# Redesigning a minibinder for peptidase inhibitor I78

The target is peptidase inhibitor I78 from Erythrobacteraceae, possibly a single domain of it.

Target sequence: MRIPILTSLALPLAACAGNAEPAETPADRMRQLTGGMCDADAVQNYLGRQANDEIGEEIVEKSGATILRWGPPYSNWTMDYRSNRVNVRYDAAMTITEITCG

Starting binder: SIRMRRELIKLLRELLEELGMDEFIVEKIISLLKEALEEESPEELRDFKEYAVELAEHMIKHVVSEEEKERGKRLLERVAETFEDIIEEVENQ

The two are predicted to dock like this:
Amino acid sequence: MRIPILTSLALPLAACAGNAEPAETPADRMRQLTGGMCDADAVQNYLGRQANDEIGEEIVEKSGATILRWGPPYSNWTMDYRSNRVNVRYDAAMTITEITCG
Amino acid sequence: SIRMRRELIKLLRELLEELGMDEFIVEKIISLLKEALEEESPEELRDFKEYAVELAEHMIKHVVSEEEKERGKRLLERVAETFEDIIEEVENQ
């Protein structure tokens, strides 16, 4: 009789807890801190397209980013780098002019 | 050695700052490096180095200026070399 396995009914909760309580190495915590890595090369085909929410969502998905930052004409961004952010600049005609990561 | 560890910390901070990383994120990464160094595990240091190098390479790829790219590559080479020196030292203890 394998008592430990069945009393483990708490195992479904343990699995959830394991997901919520990673006792992780410094390297693993660094990976979490920086998030995914944006690939702007994968989305350069969007240059010249009209900036809108639907196109923005496609750019986020295909670049592998998790954050989108729009850049309207004549605006400046903060000087912080984020590896999981895709930056999409557009002009006054709403045309996408530049796509970068950072 | 303590000198090599101080050098690694200084070099990694300089590299990430030169590549434009937010200073609060840089200091959190430096804190994690210090934890990895205190553990004195070659395996952990190697894993940390591997990811740090991958991250820096990703940042360098996305820098627009060729001058900044070259500076970043040189700093990254020094960071990687200093990691290896420390890992070798720990392995020989």

Every structure and binding result below is computed from modelled complexes of target and binder, not measured.

## 1. Asp47Tyr and Lys61Asp

Problem: Both mutations fall on helix 3 of the binder, the starting design, which is the first incumbent. Each replaces a charged side chain. What happens to binding?

Solution: Computed binding goes down, and the incumbent stays. In it, Asp47 forms a salt bridge with the target's Arg31 and lies against Ala27, though near the like-charged Asp28 of the target. Lys61 pairs with the target's Asp41. The new design has no reliable pose, so its contacts cannot be read. One likely factor is that Asp61 would set negative charge against Asp41.

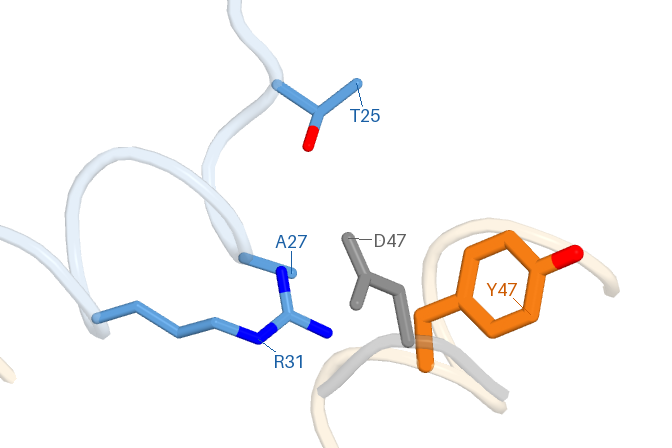
Asp47Tyr, with the old side chain in gray, the new one in orange and the target's Thr25, Ala27 and Arg31 in blue. In every panel, a dashed line is a polar contact in that particular model; the text goes by what most predictions agree on, which may be fewer bonds.

## 2. Lys28Asp and Ser31Asp

Problem: Two Asp residues enter helix 2 of the incumbent, one in place of Lys and one in place of Ser. Does the added negative charge matter?

Solution: Hardly at all: predicted binding is about level, and the incumbent is kept. Lys28 rests against the target's Leu33, and so does Asp28. Residue 31 has no steady contact with the target before or after. The unchanged contacts fit the unchanged result.

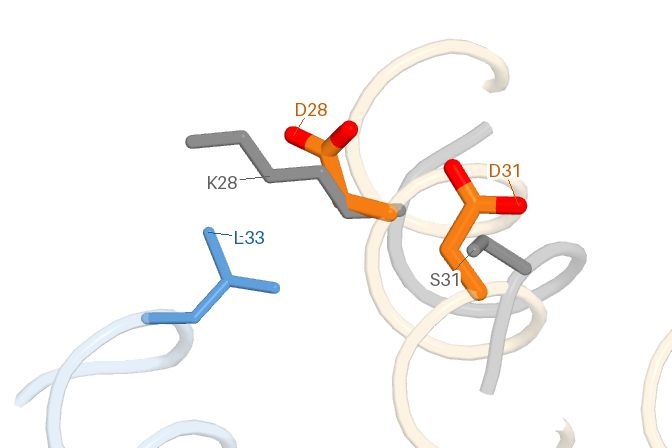
Lys28Asp and Ser31Asp, shown with the target's Leu33.

## 3. Asp22Ile and Glu44Leu

Problem: Asp22 sits in a loop and Glu44 on helix 3. Both acids give way to greasy side chains. Is that a gain?

Solution: The modelled interaction is about as strong as before, so the incumbent remains. The pose shifts. Asp22 only grazes the target's Tyr81, whereas Ile22 reaches Val60 and Leu68 and forms a backbone-to-backbone hydrogen bond with Thr66. Glu44 touches Thr25 and Pro26 and hydrogen-bonds to the backbone of Ala27; Leu44 keeps only Thr25. Elsewhere, Ala52 gains Met30, while contacts from Glu39, Leu55 and His58 are lost. Gains and losses may roughly cancel.

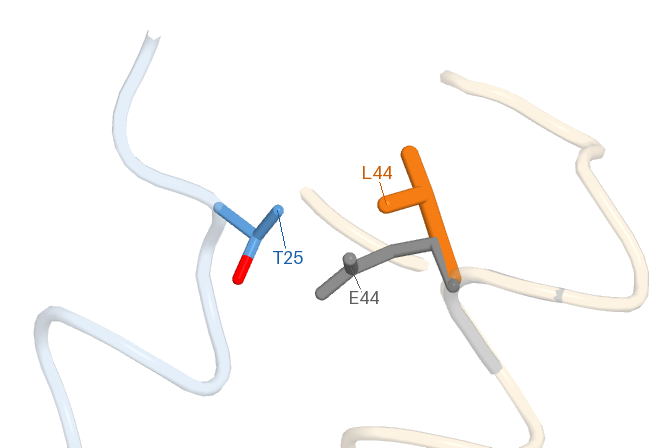
Glu44Leu, with the old binder laid onto the new pose, near the target's Thr25.

## 4. Glu54Asp and His58Tyr

Problem: These positions lie one turn apart on helix 3. Glu54 becomes shorter but keeps its charge, and His58 becomes a larger aromatic. Can the incumbent take both?

Solution: The pair is predicted to impair binding, and the incumbent stands. Glu54 lies against the target's Met37. His58 touches Met37, Cys38 and Ser83, and hydrogen-bonds to Tyr81 and to the backbone of Cys38. No dependable pose emerges for the new design. Tyr58 may be too bulky for the space His58 fills, but the pair does not show which mutation does the harm.

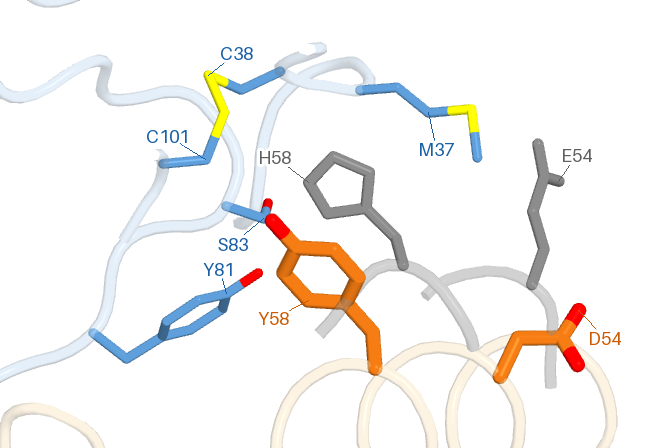
His58Tyr and Glu54Asp, with the target's Met37, Cys38, Tyr81, Ser83 and Cys101.

## 5. Lys28Asp and Ala36Leu

Problem: Lys28Asp returns, now joined by a larger greasy residue further along helix 2. What does this pair do to the incumbent?

Solution: Computed binding goes up by a large margin, and this design becomes the incumbent. Asp28 still rests against the target's Leu33, and Leu36 covers Pro26, as Ala36 did. On helix 3, Asp47 now touches Pro26 and hydrogen-bonds to the backbone of Ala27, and Tyr51 gains Ala27. Ile25, Leu32 and Glu39 each lose a contact. Since Lys28Asp made little difference beside Ser31Asp, Leu36 is the likelier source of the gain, perhaps by offering Pro26 more greasy surface. It was not tested alone.

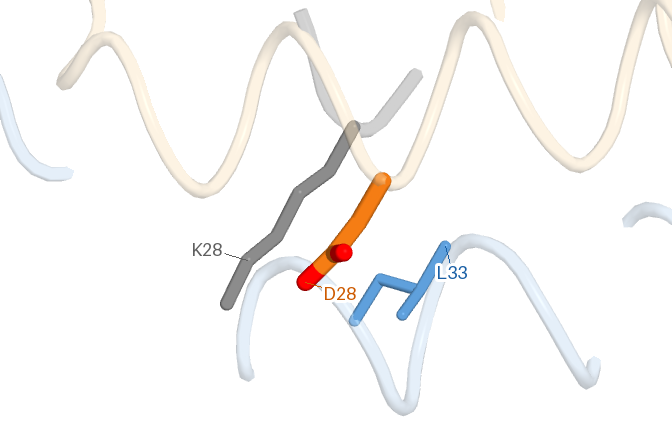
Lys28Asp, beside the target's Leu33.

## 6. Gly20Ile and Phe48Trp

Problem: Gly20 is in a loop and Phe48 on helix 3. Both receive larger side chains. Is there room?

Solution: Apparently not: the modelled interaction gets much weaker, and the incumbent holds. Gly20 forms a backbone-to-backbone hydrogen bond with the target's Tyr81, and Phe48 lies against Pro26 and Met30. The new pose is too uncertain to read. Added bulk is a plausible cause, at either site or both.

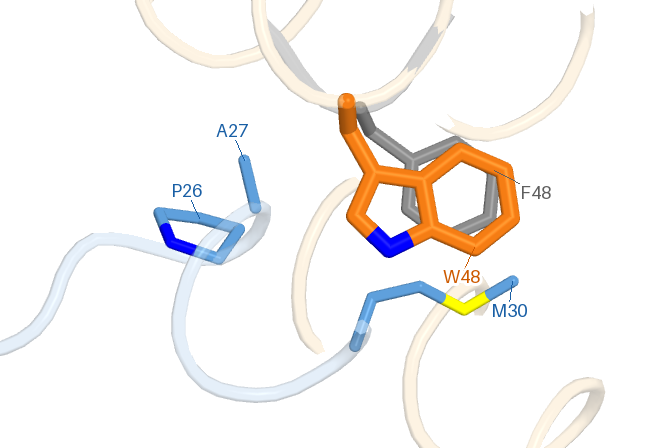
Phe48Trp, with the target's Pro26, Ala27 and Met30.

## 7. Glu54Tyr and Met59Tyr

Problem: Two Tyr residues are placed on helix 3 of the incumbent. Do extra aromatic rings help?

Solution: The pair is predicted to impair binding severely, so the incumbent is unchanged. Glu54 rests against the target's Met37, and Met59 against Tyr81. With Tyr at both sites the model finds no trustworthy arrangement. The rings may be too bulky here, though the two effects cannot be separated.

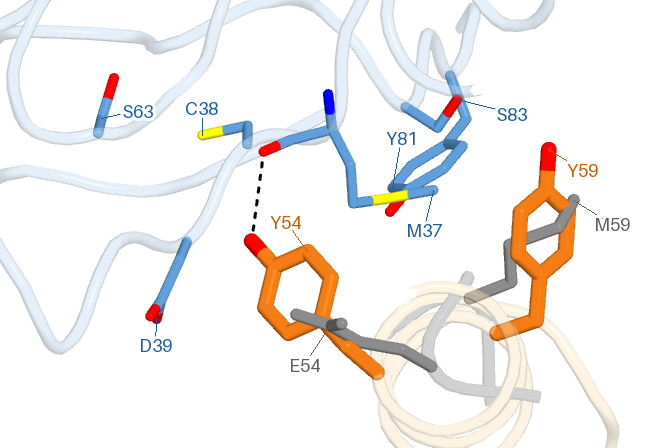
Glu54Tyr and Met59Tyr, with the target's Met37, Cys38, Asp39, Ser63, Tyr81 and Ser83.

## 8. Leu55Val and His58Tyr

Problem: His58Tyr comes back on helix 3, this time beside a trimmed Leu55. Does the new partner change the result?

Solution: Computed binding goes down sharply, and the incumbent survives. Leu55 lies against the target's Met37. His58 touches Met37, Tyr81 and Ser83, with hydrogen bonds to Tyr81 and to the backbone of Cys38. Again the pose is unreliable. Tyr58 has now failed with two partners, which fits the idea that it is too large, without proving it.

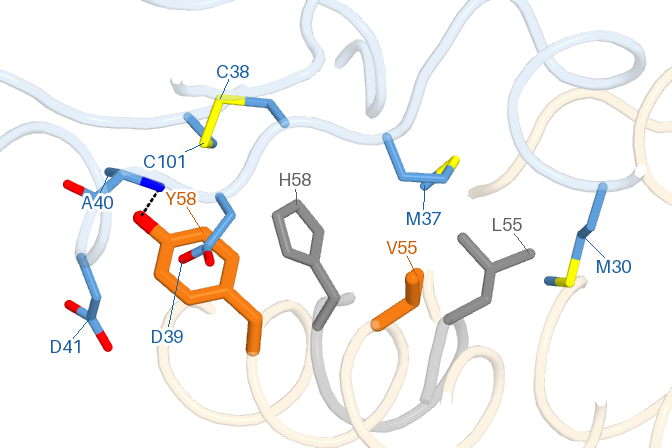
His58Tyr and Leu55Val, with the target's Met30, Met37, Cys38, Asp39, Ala40, Asp41 and Cys101.

## 9. Leu19Asn and Ala56Gly

Problem: Leu19 is on helix 1 and Ala56 on helix 3. One mutation adds polarity, and the other removes a small side chain. What follows?

Solution: This design is predicted to improve binding and becomes the incumbent. The mutated sites do not explain why: residue 19 only brushes the target's Tyr81 before and after, and residue 56 has no steady contact either way. Nearby, Leu55 and Val63 now lie against Tyr81, while His62 loses a hydrogen bond to the backbone of Cys101. Credit cannot be divided between the two mutations.

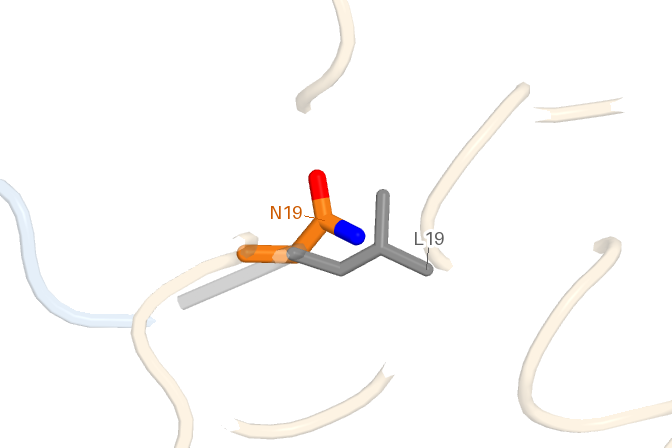
Leu19Asn, with no target residue close enough to be drawn.

## 10. Ile25Thr and Glu67Lys

Problem: Ile25 on helix 2 becomes smaller and more polar, and Glu67 on helix 4 reverses its charge. Does the incumbent respond?

Solution: Predicted binding barely moves, and the incumbent is retained. Ile25 makes only faint contact with the target's Leu33, Thr34 and Arg82; Thr25 keeps the first two. Residue 67 has no steady contact in either design. His62 trades Cys101 for Tyr81 and Gly102, and Val63 loses Tyr81. Weak contacts at the mutated sites are consistent with a small effect.

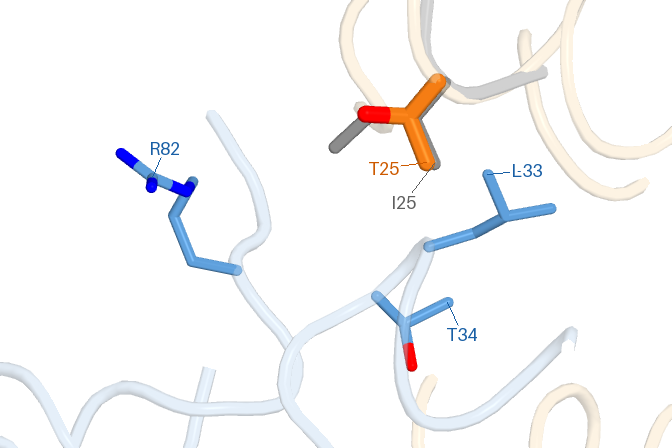
Ile25Thr, with the target's Leu33, Thr34 and Arg82.

## 11. Gly20Asp and Asp22Asn

Problem: Both mutations are in the loop after helix 1. Gly20 gains a charged side chain, and Asp22 loses its charge. Does the loop tolerate this?

Solution: The modelled interaction becomes far weaker, leaving the incumbent in place. Gly20 holds the target's Tyr81 by a backbone-to-backbone hydrogen bond, while Asp22 only skims that residue. The new pose cannot be trusted. As with Ile20, any side chain at position 20 may be unwelcome, but each test included a second mutation.

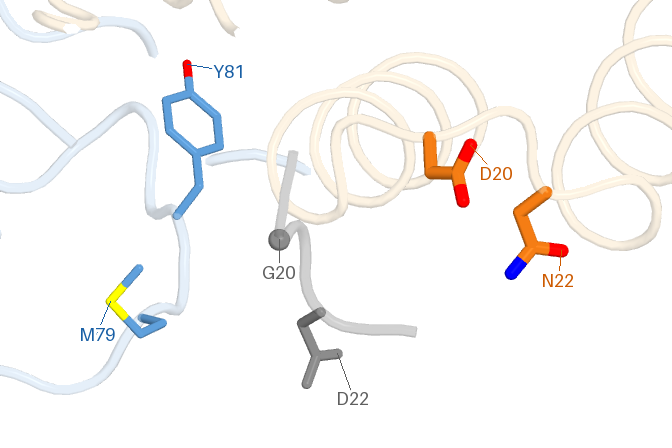
Gly20Asp and Asp22Asn, laid onto the earlier design's pose, with the target's Met79 and Tyr81.

## 12. Glu44Ile and His58Asn

Problem: On helix 3, Glu44 becomes greasy and His58 becomes a smaller polar residue. Can Asn stand in for His?

Solution: Computed binding goes down, and the incumbent stays. Ile44 still rests against the target's Pro26, as Glu44 did. Asn58 keeps Met37 but loses Tyr81, Ser83 and both hydrogen bonds. Leu55 also loses Met37 and Tyr81, and Val63 loses Tyr81, although His62 gains a hydrogen bond to the backbone of Cys101. Asn is probably too small to cover what His58 covers.

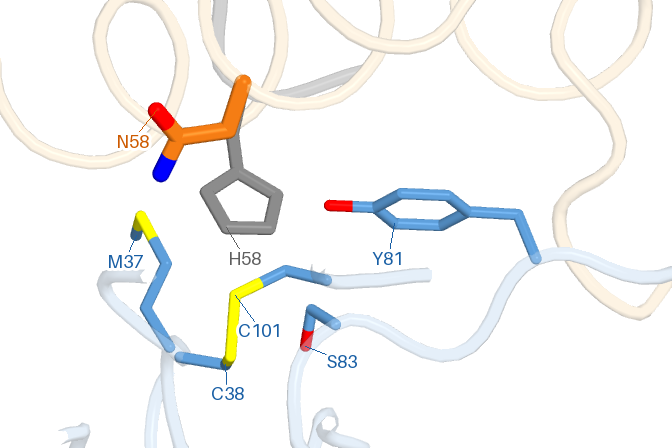
His58Asn, with the target's Met37, Cys38, Tyr81, Ser83 and Cys101.

## 13. Asn19Val and Asp47Tyr

Problem: Residue 19 on helix 1 turns greasy again, and Asp47Tyr returns on helix 3. How does the newer incumbent take them?

Solution: Badly: the pair is predicted to impair binding by a wide margin, and the incumbent remains. Val19 grazes the target's Met79 as well as Tyr81. Asp47 had touched Pro26 and hydrogen-bonded to the backbone of Ala27, but Tyr47 has no steady contact. Val63 loses Tyr81, and His62 gains a hydrogen bond to the backbone of Cys101. Losing the small, charged Asp47 is a plausible cause.

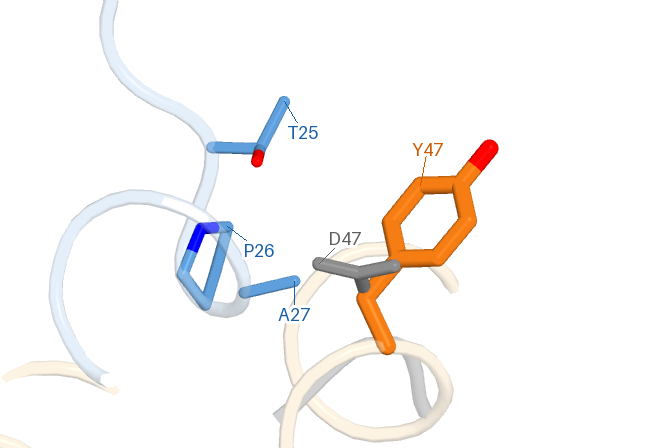
Asp47Tyr, with the target's Thr25, Pro26 and Ala27.

## 14. Glu35Arg and His58Asn

Problem: Glu35 on helix 2 reverses its charge, and His58Asn reappears on helix 3. What is the combined effect?

Solution: Computed binding falls steeply, so the incumbent is kept. Glu35 forms a salt bridge with the target's Arg29, and Arg35 has no steady contact. Asn58 this time keeps Met37 and both hydrogen bonds but loses its packing against Tyr81 and Ser83. Val63 loses Tyr81 too. Positive Arg35 facing positive Arg29 is a likely contributor.

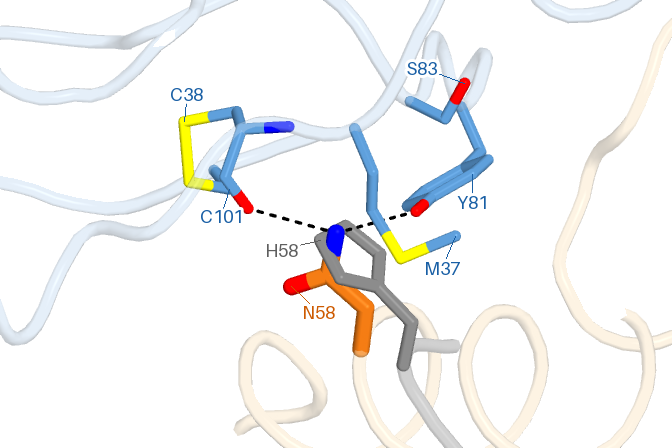
His58Asn, with the target's Met37, Cys38, Tyr81, Ser83 and Cys101.

## 15. Asp47Ala and Glu54Ile

Problem: Two acids on helix 3 become uncharged, one small and one greasy. Is their charge needed?

Solution: The modelled interaction gets much weaker, and the incumbent stands. Ala47 still touches the target's Pro26 but loses the hydrogen bond to the backbone of Ala27. Ile54 keeps Met37, and Phe48 loses Pro26. The missing hydrogen bond may account for part of the drop.

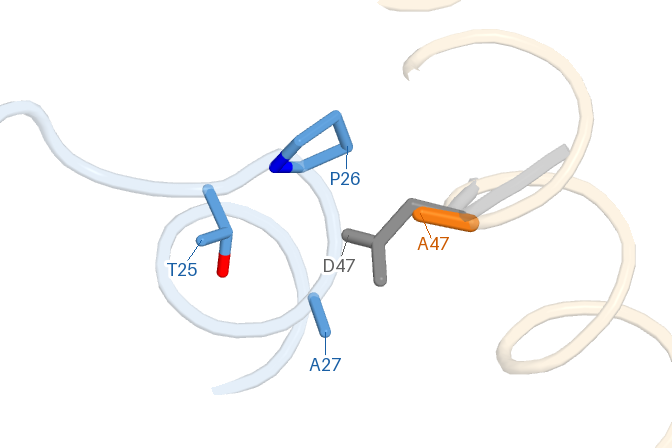
Asp47Ala, with the target's Thr25, Pro26 and Ala27.

## 16. Glu27Asn and Val64Pro

Problem: Glu27 is on helix 2 and Val64 in a loop. Do mutations here reach the interface?

Solution: Only faintly, and predicted binding is about unchanged; the incumbent stays. Residue 27 has no steady contact before or after. Val64 has none either, while Pro64 just touches the target's Met79. Val63 loses Tyr81, at no clear cost.

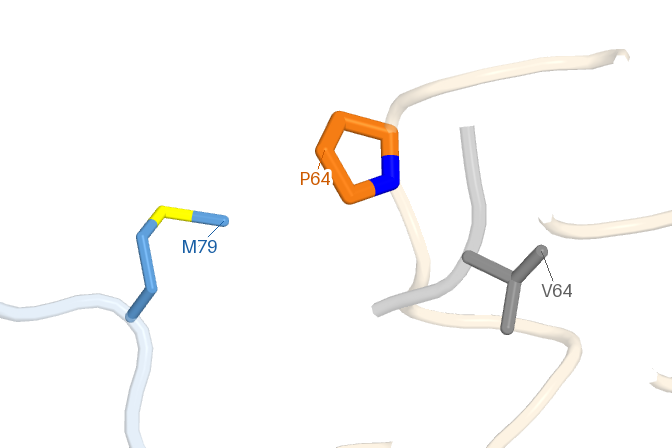
Val64Pro, with the old binder laid onto the new pose, near the target's Met79.

## 17. Ile29Leu and Lys61His

Problem: Ile29 on helix 2 changes shape but stays greasy, and Lys61 on helix 3 becomes His. Does either matter to the incumbent?

Solution: Together they leave computed binding roughly where it was, and the incumbent is not replaced. Ile29 touches the target's Met30; Leu29 adds Leu33 and Thr34. His61 loses the salt bridge with Asp41. Leu32 loses Met30 and Phe48 loses Pro26, while His62 gains a hydrogen bond to the backbone of Cys101. Leu29's extra contacts may offset the lost salt bridge.

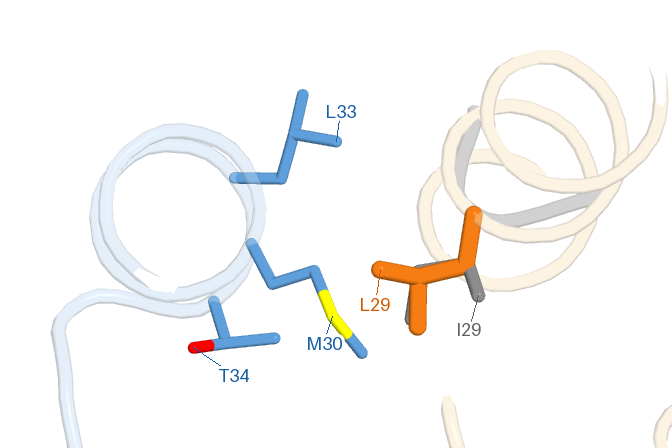
Ile29Leu, with the target's Met30, Leu33 and Thr34.

## The best design

The overall best is the design from section 9. It carries Lys28Asp, Ala36Leu, Leu19Asn and Ala56Gly, and its computed binding is far above the start.

Final binder: SIRMRRELIKLLRELLEENGMDEFIVEDIISLLKELLEEESPEELRDFKEYAVELGEHMIKHVVSEEEKERGKRLLERVAETFEDIIEEVENQ

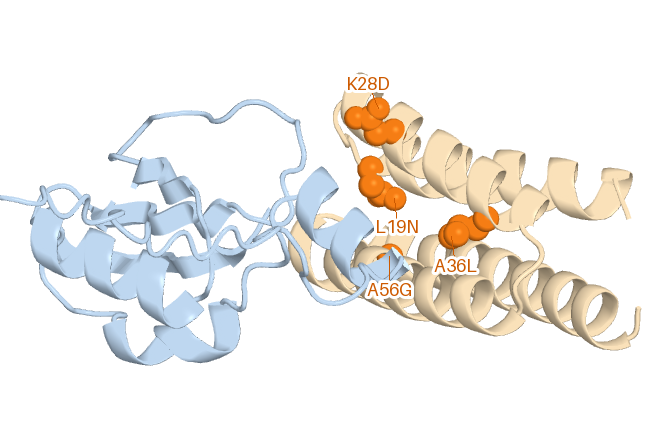
The whole final complex, with the target in pale blue, the binder in pale orange and the side chains that differ from the start as orange spheres.

## What this target wants from a binder

The predictions favor a greasy strip facing the target's Pro26, Met30 and Met37: Leu36, Phe48, Tyr51 and Leu55. Leu36 is the best-supported improvement, and Trp48 and Val55 appear only in failed pairs.

Around that strip, polar residues seem to need the right size and charge. His58 is best left alone, since Tyr and Asn each fail twice, always with a partner. Asp47 should stay small and acidic beside the backbone of Ala27; Tyr and Ala both accompany losses. Glu35 suits Arg29, and a positive charge there looks unwise. Glu54 did not improve as Asp, Tyr or Ile, though never alone.

Gly20, next to Tyr81, is safest without a side chain. Positions 25, 27, 28 and 29 look more forgiving. Lys61 pairs with Asp41, but the His result suggests that this bridge can be given up when other contacts compensate; Asp there appears only in a losing pair.